Researcher: The target is a DUF7574 domain-containing protein from an unclassified Microbacterium: MSTLDDHYIQFEGSDDLDFVPVVDVDLGESYEWDEFHAWYSPSRRAYFWASGAGCSCNSFADDLRSLDDFENGRARADVMAALNRYFDGQYYDRSQQRADALYTVNAFRPTEATR

The starting binder is a nanobody, with both chains numbered sequentially: EVQLVESGGGVVQPGGSLRLSCVASRIDDGLGRMAWYRQTPGNQRDWLATINRNGRTNYADSVKGRFTVSRDNAKNTVYLQMNSLRPEDTALYYCRDFYYYYWGQGTLVTVSS

Modeller: All structures and binding outcomes here are computed predictions, not measurements.

Researcher: The first trial mutates binder tyrosine 99 to aspartate, in CDR3. The tyrosine rests against target Glu71 and Arg85, and its backbone hydrogen-bonds to Arg85. Is the variant a stronger or weaker candidate?

Modeller: Weaker, the prediction suggests. No reliable pose emerges, but aspartate may repel the target's Glu71.

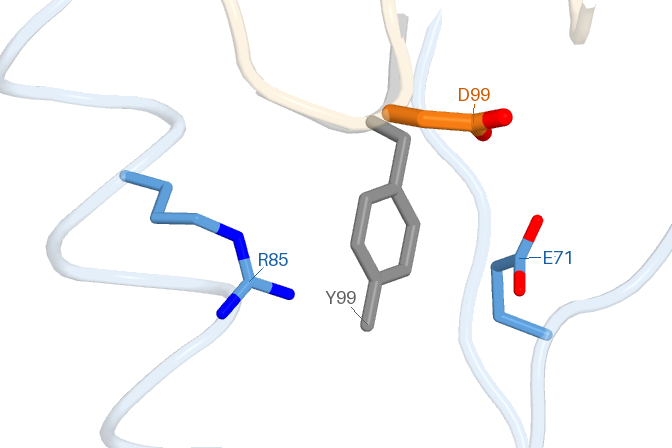
Tyrosine 99 to aspartate, with the old side chain gray, the new one orange, and target Glu71 and Arg85 blue. Only one of the repeated predictions is pictured each time, with dashes for its possible hydrogen bonds; the text follows the consensus of the predictions, so the two can differ.

Researcher: With tyrosine 99 to asparagine, at those same contacts, is predicted binding worse than the incumbent's?

Modeller: Yes, worse. The backbone bond survives, and binder Phe98 gains one to target Ser51, but packing against Glu71 and Arg85 disappears. Losing the ring seems costly even without adding charge.

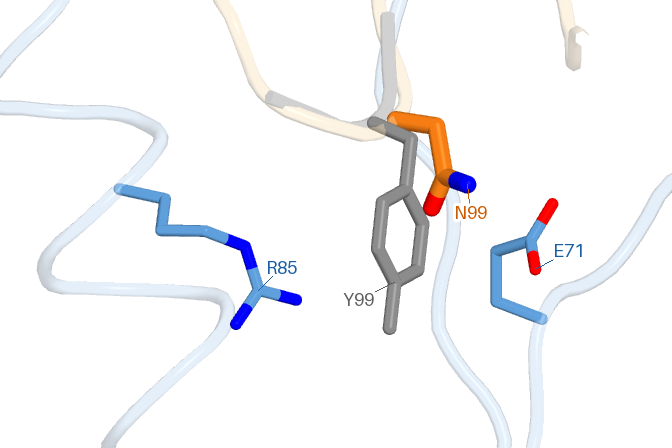
Tyrosine 99 to asparagine, beside target Glu71 and Arg85.

Researcher: Binder Tyr101, in CDR3, hydrogen-bonds to target Ser51 and lies against Ser51, Arg85 and Tyr86. Which way does tyrosine 101 to glutamine shift affinity?

Modeller: Predicted affinity hardly moves, so tyrosine stays. Glutamine keeps the hydrogen bond and touches Arg85 and Tyr86, which may suffice. Elsewhere, binder Gln44 gains a bond to target Glu29, while binder Tyr99 loses its Arg85 packing.

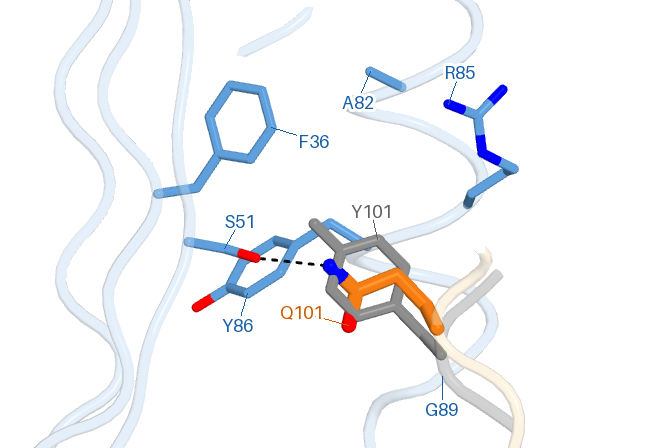
Tyrosine 101 to glutamine, among target Ser51, Arg85 and Tyr86.

Researcher: Binder Arg96, in CDR3, forms a salt bridge with target Asp34. Does arginine 96 to histidine tighten or loosen the modelled complex?

Modeller: It loosens it greatly, leaving no trustworthy pose. Histidine, shorter and mostly neutral, probably cannot sustain that bridge.

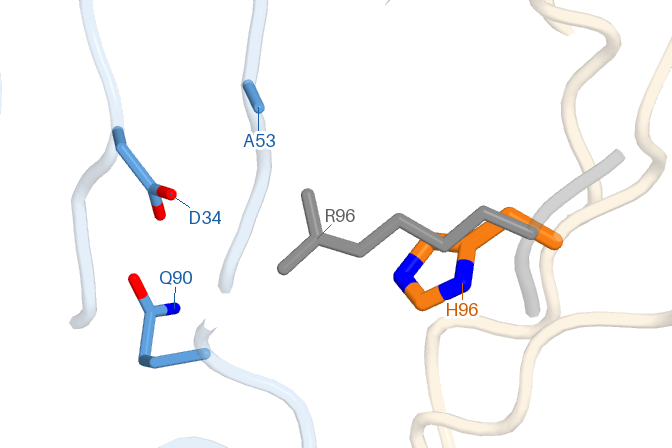
Arginine 96 to histidine, near target Asp34, Ala53 and Gln90.

Researcher: True or false: tyrosine 99 to histidine, replacing the binder's ring against target Glu71 and Arg85, strengthens binding.

Modeller: True, predicted binding improves greatly, and this becomes the incumbent. Histidine keeps the Glu71 packing and the backbone bond to Arg85, and adds a hydrogen bond to Glu71. Binder Gln39 also bonds to target Tyr91. A compact ring that donates a hydrogen bond seems to suit this acidic neighbour.

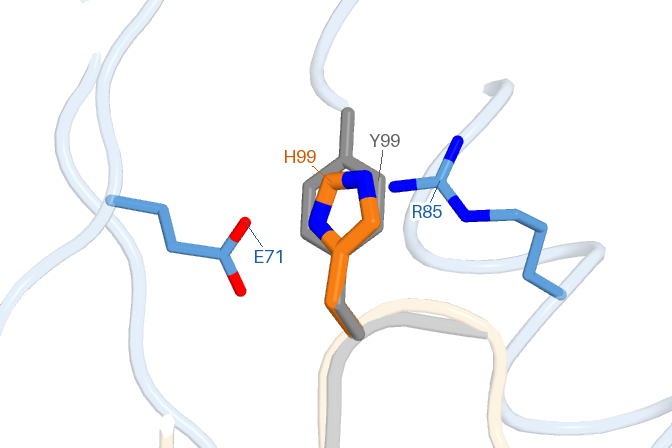
Tyrosine 99 to histidine, beside target Glu71 and Arg85.

Researcher: Does tyrosine 101 to valine, where the binder meets target Ser51, Arg85 and Tyr86, make a stronger or weaker candidate?

Modeller: Much weaker, by prediction. Valine still touches Arg85 and Tyr86, but its side chain cannot hydrogen-bond to Ser51. That loss apparently outweighs new packing by binder Arg33 and Trp103.

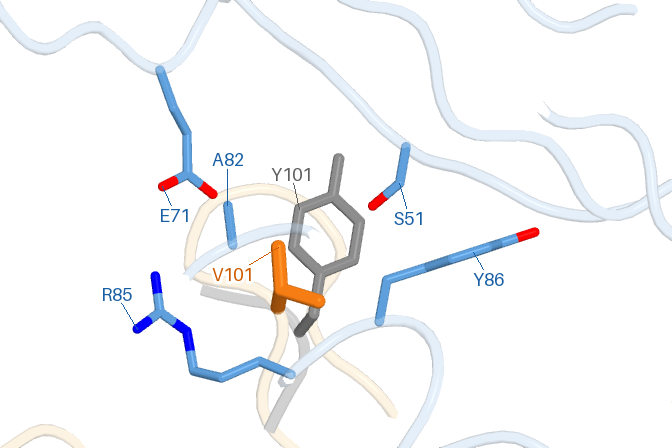
Tyrosine 101 to valine, with the old binder overlaid on the new pose, near target Ser51, Arg85 and Tyr86.

Researcher: Binder Arg33, in CDR1, hydrogen-bonds to the backbones of target Ser51 and Asp63. Is the arginine 33 to lysine variant worse than the incumbent?

Modeller: No, it is predicted to bind better and is carried forward. Lysine keeps the Ser51 bond and settles against Asp63, forming a salt bridge. The charge is unchanged, so its placement probably explains the gain.

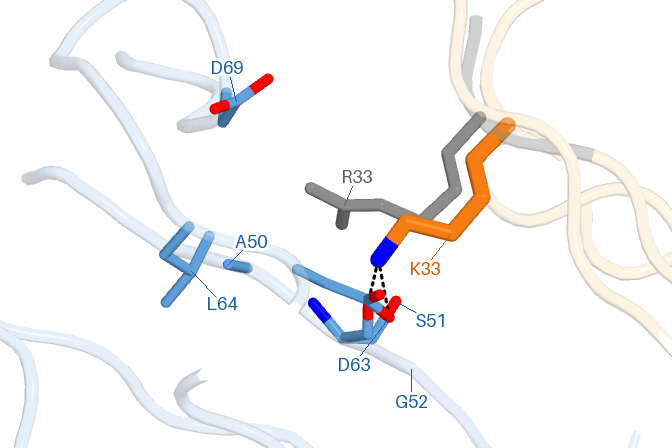
Arginine 33 to lysine, near target Ser51 and Asp63.

Researcher: Binder Asn52, in CDR2, now only grazes target Asp63. Which way does asparagine 52 to lysine move affinity?

Modeller: Neither way appreciably, in the model, so asparagine stays. Lysine bonds to Asp63's backbone and forms a salt bridge with target Asp69, but binder Arg56 loses those very interactions. The trade seems to cancel out.

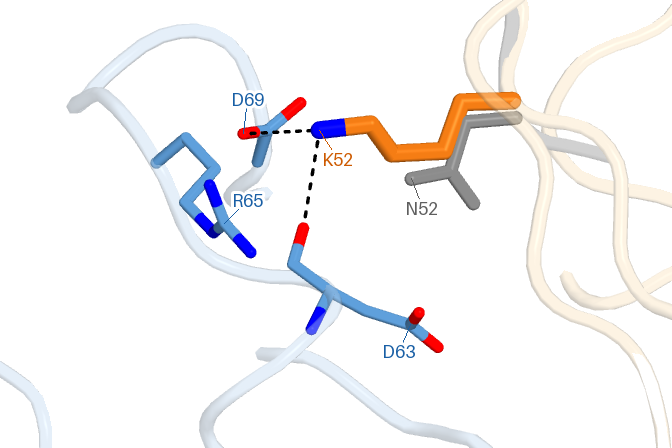
Asparagine 52 to lysine, near target Asp63, Arg65 and Asp69.

Researcher: Binder Gly32, in CDR1, has no lasting target contact. Does glycine 32 to phenylalanine tighten or loosen the modelled complex?

Modeller: It tightens it, and the mutation joins the incumbent. The ring lies against target Glu71, probably adding buried surface where glycine has no side chain to offer.

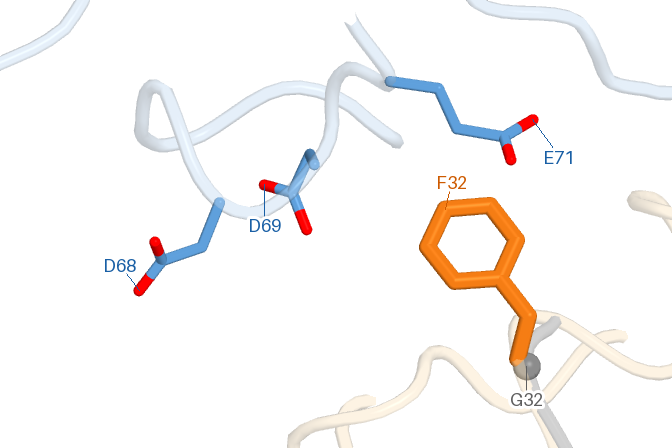
Glycine 32 to phenylalanine, near target Asp68, Asp69 and Glu71.

Researcher: True or false: tyrosine 101 to aspartate, at the binder's contact with target Ser51, Arg85 and Tyr86, strengthens binding.

Modeller: False; predicted binding is far weaker. Aspartate touches Arg85 and Tyr86 but loses Ser51. Though polar, it is probably too short to reach as glutamine does.

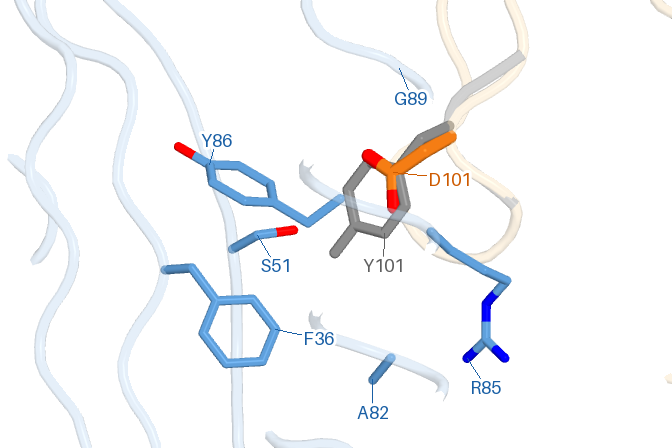
Tyrosine 101 to aspartate, among target Ser51, Arg85 and Tyr86.

Researcher: Binder Phe98, in CDR3, covers target Ser51, Gly52 and Ala53. Does phenylalanine 98 to tyrosine give a stronger or weaker candidate?

Modeller: Weaker, as modelled. The ring loses Ala53, and binder Trp47 loses its backbone bond to target Glu32, although binder Arg96 gains a bond to target Gly89. The hydroxyl may disturb the ring's seating on the strand.

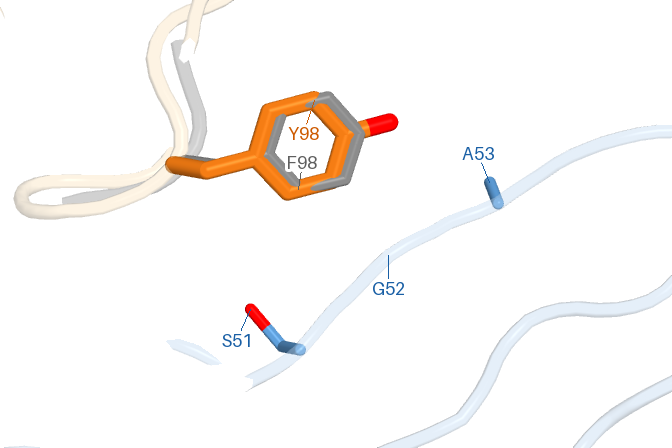
Phenylalanine 98 to tyrosine, beside target Ser51, Gly52 and Ala53.

Researcher: Binder Arg56, in CDR2, bonds to the target's Asp63 backbone and pairs with Asp69, but leans against the similarly charged Arg65. Is arginine 56 to isoleucine worse for binding?

Modeller: No, the predictions are comparable, and arginine stays. Isoleucine contacts Asp63 and Arg65. Binder Asn54 gains a bond to Asp69, while binder Lys33 loses packing and binder Asn58 a bond at Asp63. Reduced repulsion may offset the lost interactions.

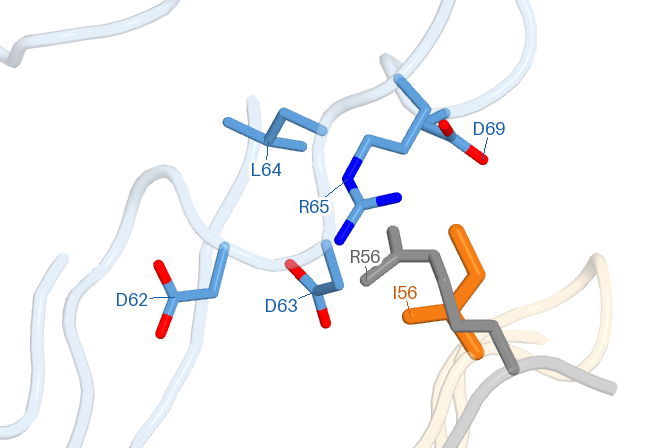
Arginine 56 to isoleucine, near target Asp63, Arg65 and Asp69.

Researcher: Binder Tyr59, in CDR2, just brushes target Cys57. Where does tyrosine 59 to isoleucine send affinity?

Modeller: It is expected to stay about level, so the incumbent holds. Isoleucine makes no persistent contact, and binder Asp61 now touches Cys57. This position seems peripheral.

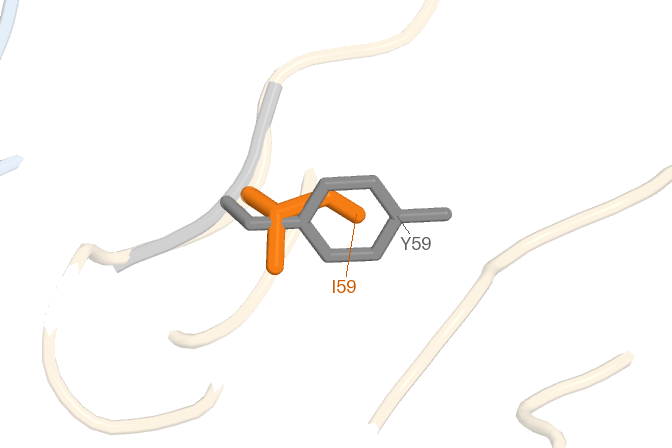
Tyrosine 59 to isoleucine, with no target residue close enough to draw.

Researcher: The binder's Asn58, in CDR2, hydrogen-bonds to target Asp63. Does asparagine 58 to aspartate tighten or loosen the complex?

Modeller: Neither, in the model, so it is not kept. Aspartate bonds to the target's own Asn58 but sits near its acidic Asp62 and Asp63, and binder Phe32 loses contact with target Glu71. Gains and penalties plausibly balance.

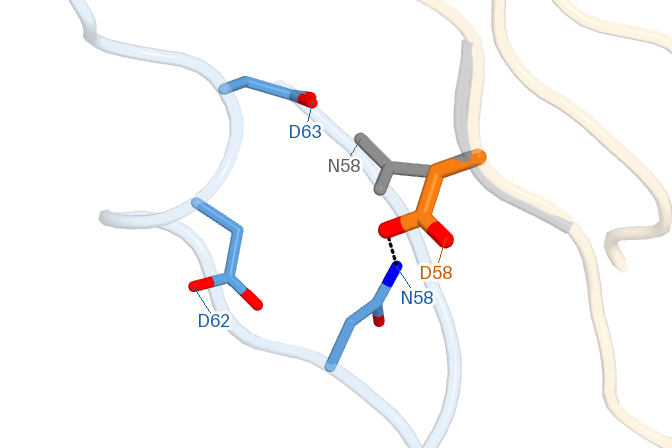
Binder asparagine 58 to aspartate, near target Asn58, Asp62 and Asp63.

Researcher: Binder Tyr100, in CDR3, only skims target Arg85. True or false: tyrosine 100 to proline strengthens binding.

Modeller: False; computed binding weakens sharply. Proline also skims Arg85, but neighbouring His99 loses its backbone bond to that target residue. Proline's constrained backbone probably distorts the loop.

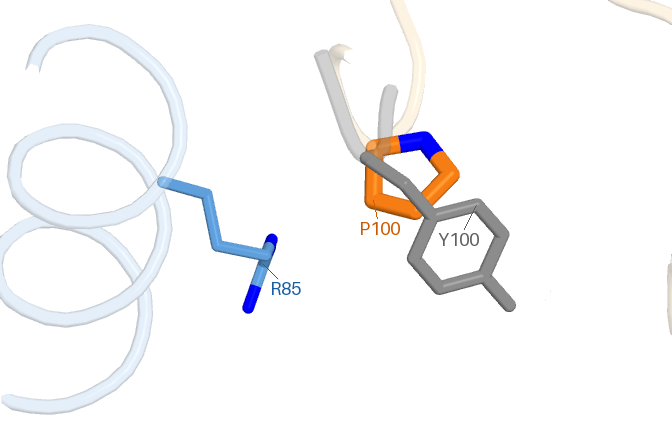
Tyrosine 100 to proline, beside target Arg85.

Researcher: What about tyrosine 101 to threonine, again where the binder touches target Ser51, Arg85 and Tyr86: stronger or weaker?

Modeller: Far weaker, the model indicates. Threonine touches Arg85 and Tyr86 and bonds to Arg85's backbone, yet misses Ser51. As with valine and aspartate, short reach is the likely problem.

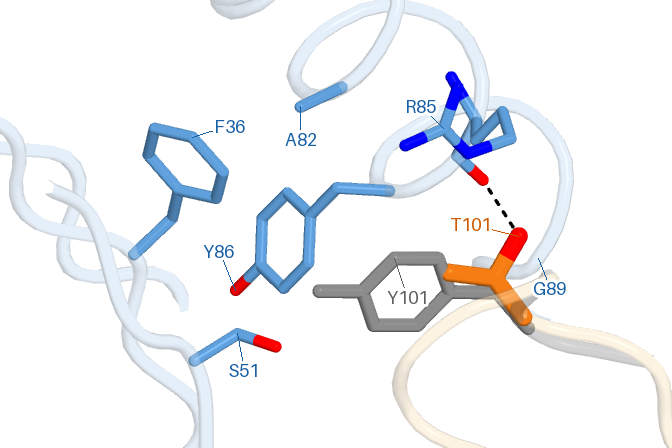
Tyrosine 101 to threonine, among target Ser51, Arg85 and Tyr86.

Researcher: Binder Asn52 has only glancing contact with target Asp63 and Asp69. Is the asparagine 52 to serine variant worse than the incumbent?

Modeller: No, predicted binding is similar, and asparagine remains. Serine merely brushes Asp69, so neither side chain seems to contribute much.

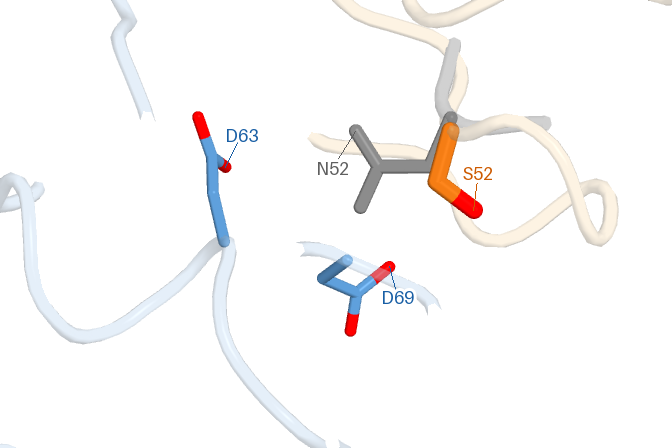
Asparagine 52 to serine, near target Asp63 and Asp69.

Researcher: Phenylalanine 98 to asparagine replaces the binder's ring over target Ser51, Gly52 and Ala53. Which way does affinity go?

Modeller: Downward, by prediction. Asparagine hydrogen-bonds to Ser51 but gives up the packing, and other losses include binder Arg96's bridge to target Asp34. Polar bonds apparently cannot replace the flat ring.

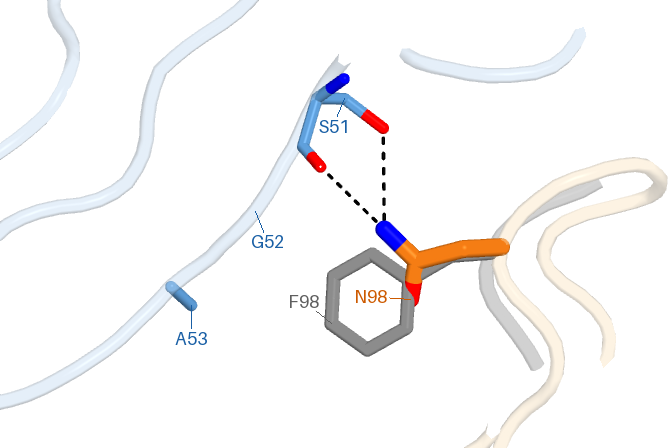
Phenylalanine 98 to asparagine, beside target Ser51, Gly52 and Ala53.

Researcher: Over that same target strand, does phenylalanine 98 to tryptophan tighten or loosen the modelled complex?

Modeller: It loosens it. Tryptophan keeps the strand contacts and adds target Tyr86, so its own contacts do not explain the drop. Binder Lys33 loses its packing against target Asp63, hinting that the bulk shifts nearby residues.

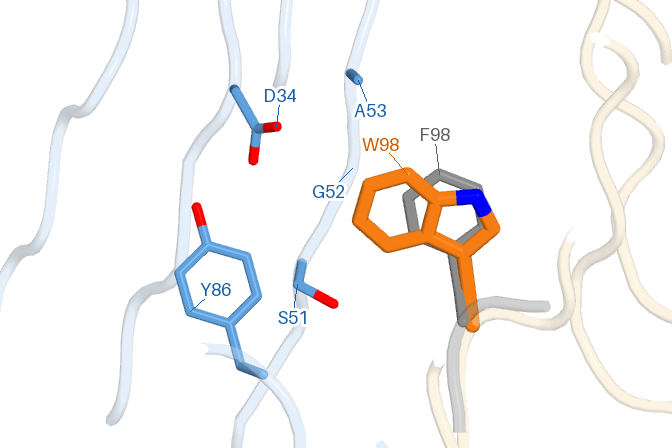
Phenylalanine 98 to tryptophan, near target Ser51, Gly52, Ala53 and Tyr86.

Researcher: Which design is best overall?

Modeller: The one combining tyrosine 99 to histidine, arginine 33 to lysine and glycine 32 to phenylalanine. It is predicted to bind far better than the start, with a confidently modelled interface: EVQLVESGGGVVQPGGSLRLSCVASRIDDGLFKMAWYRQTPGNQRDWLATINRNGRTNYADSVKGRFTVSRDNAKNTVYLQMNSLRPEDTALYYCRDFHYYYWGQGTLVTVSS

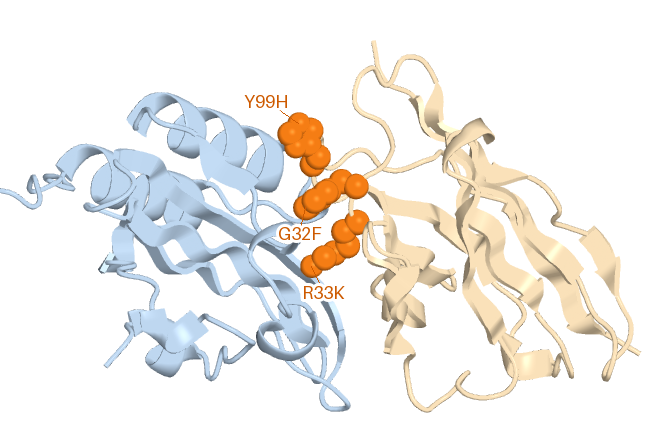
The final complex, with the target pale blue, the binder pale orange and the mutated side chains as orange spheres.

Researcher: What does this target want from a binder?

Modeller: The predictions favor well-placed positive charges, with binder Arg96 at target Asp34 and Lys33 at target Asp63. They favor rings against target Glu71, from Phe32 and the hydrogen-bonding His99, and phenylalanine at binder position 98 over the target's Ser51 to Ala53 strand. Position 101 seems to need a long hydrogen-bonding side chain that reaches target Ser51, such as tyrosine or glutamine. Framework Trp47 and Trp103 also make contact, though no trial tests them, while binder positions 52, 56, 58 and 59 tolerate the mutations tried without benefit.

In the binder, the predictions argue against histidine at 96, enlarging or removing the ring at 98, aspartate or asparagine at 99, proline at 100, and short side chains at 101.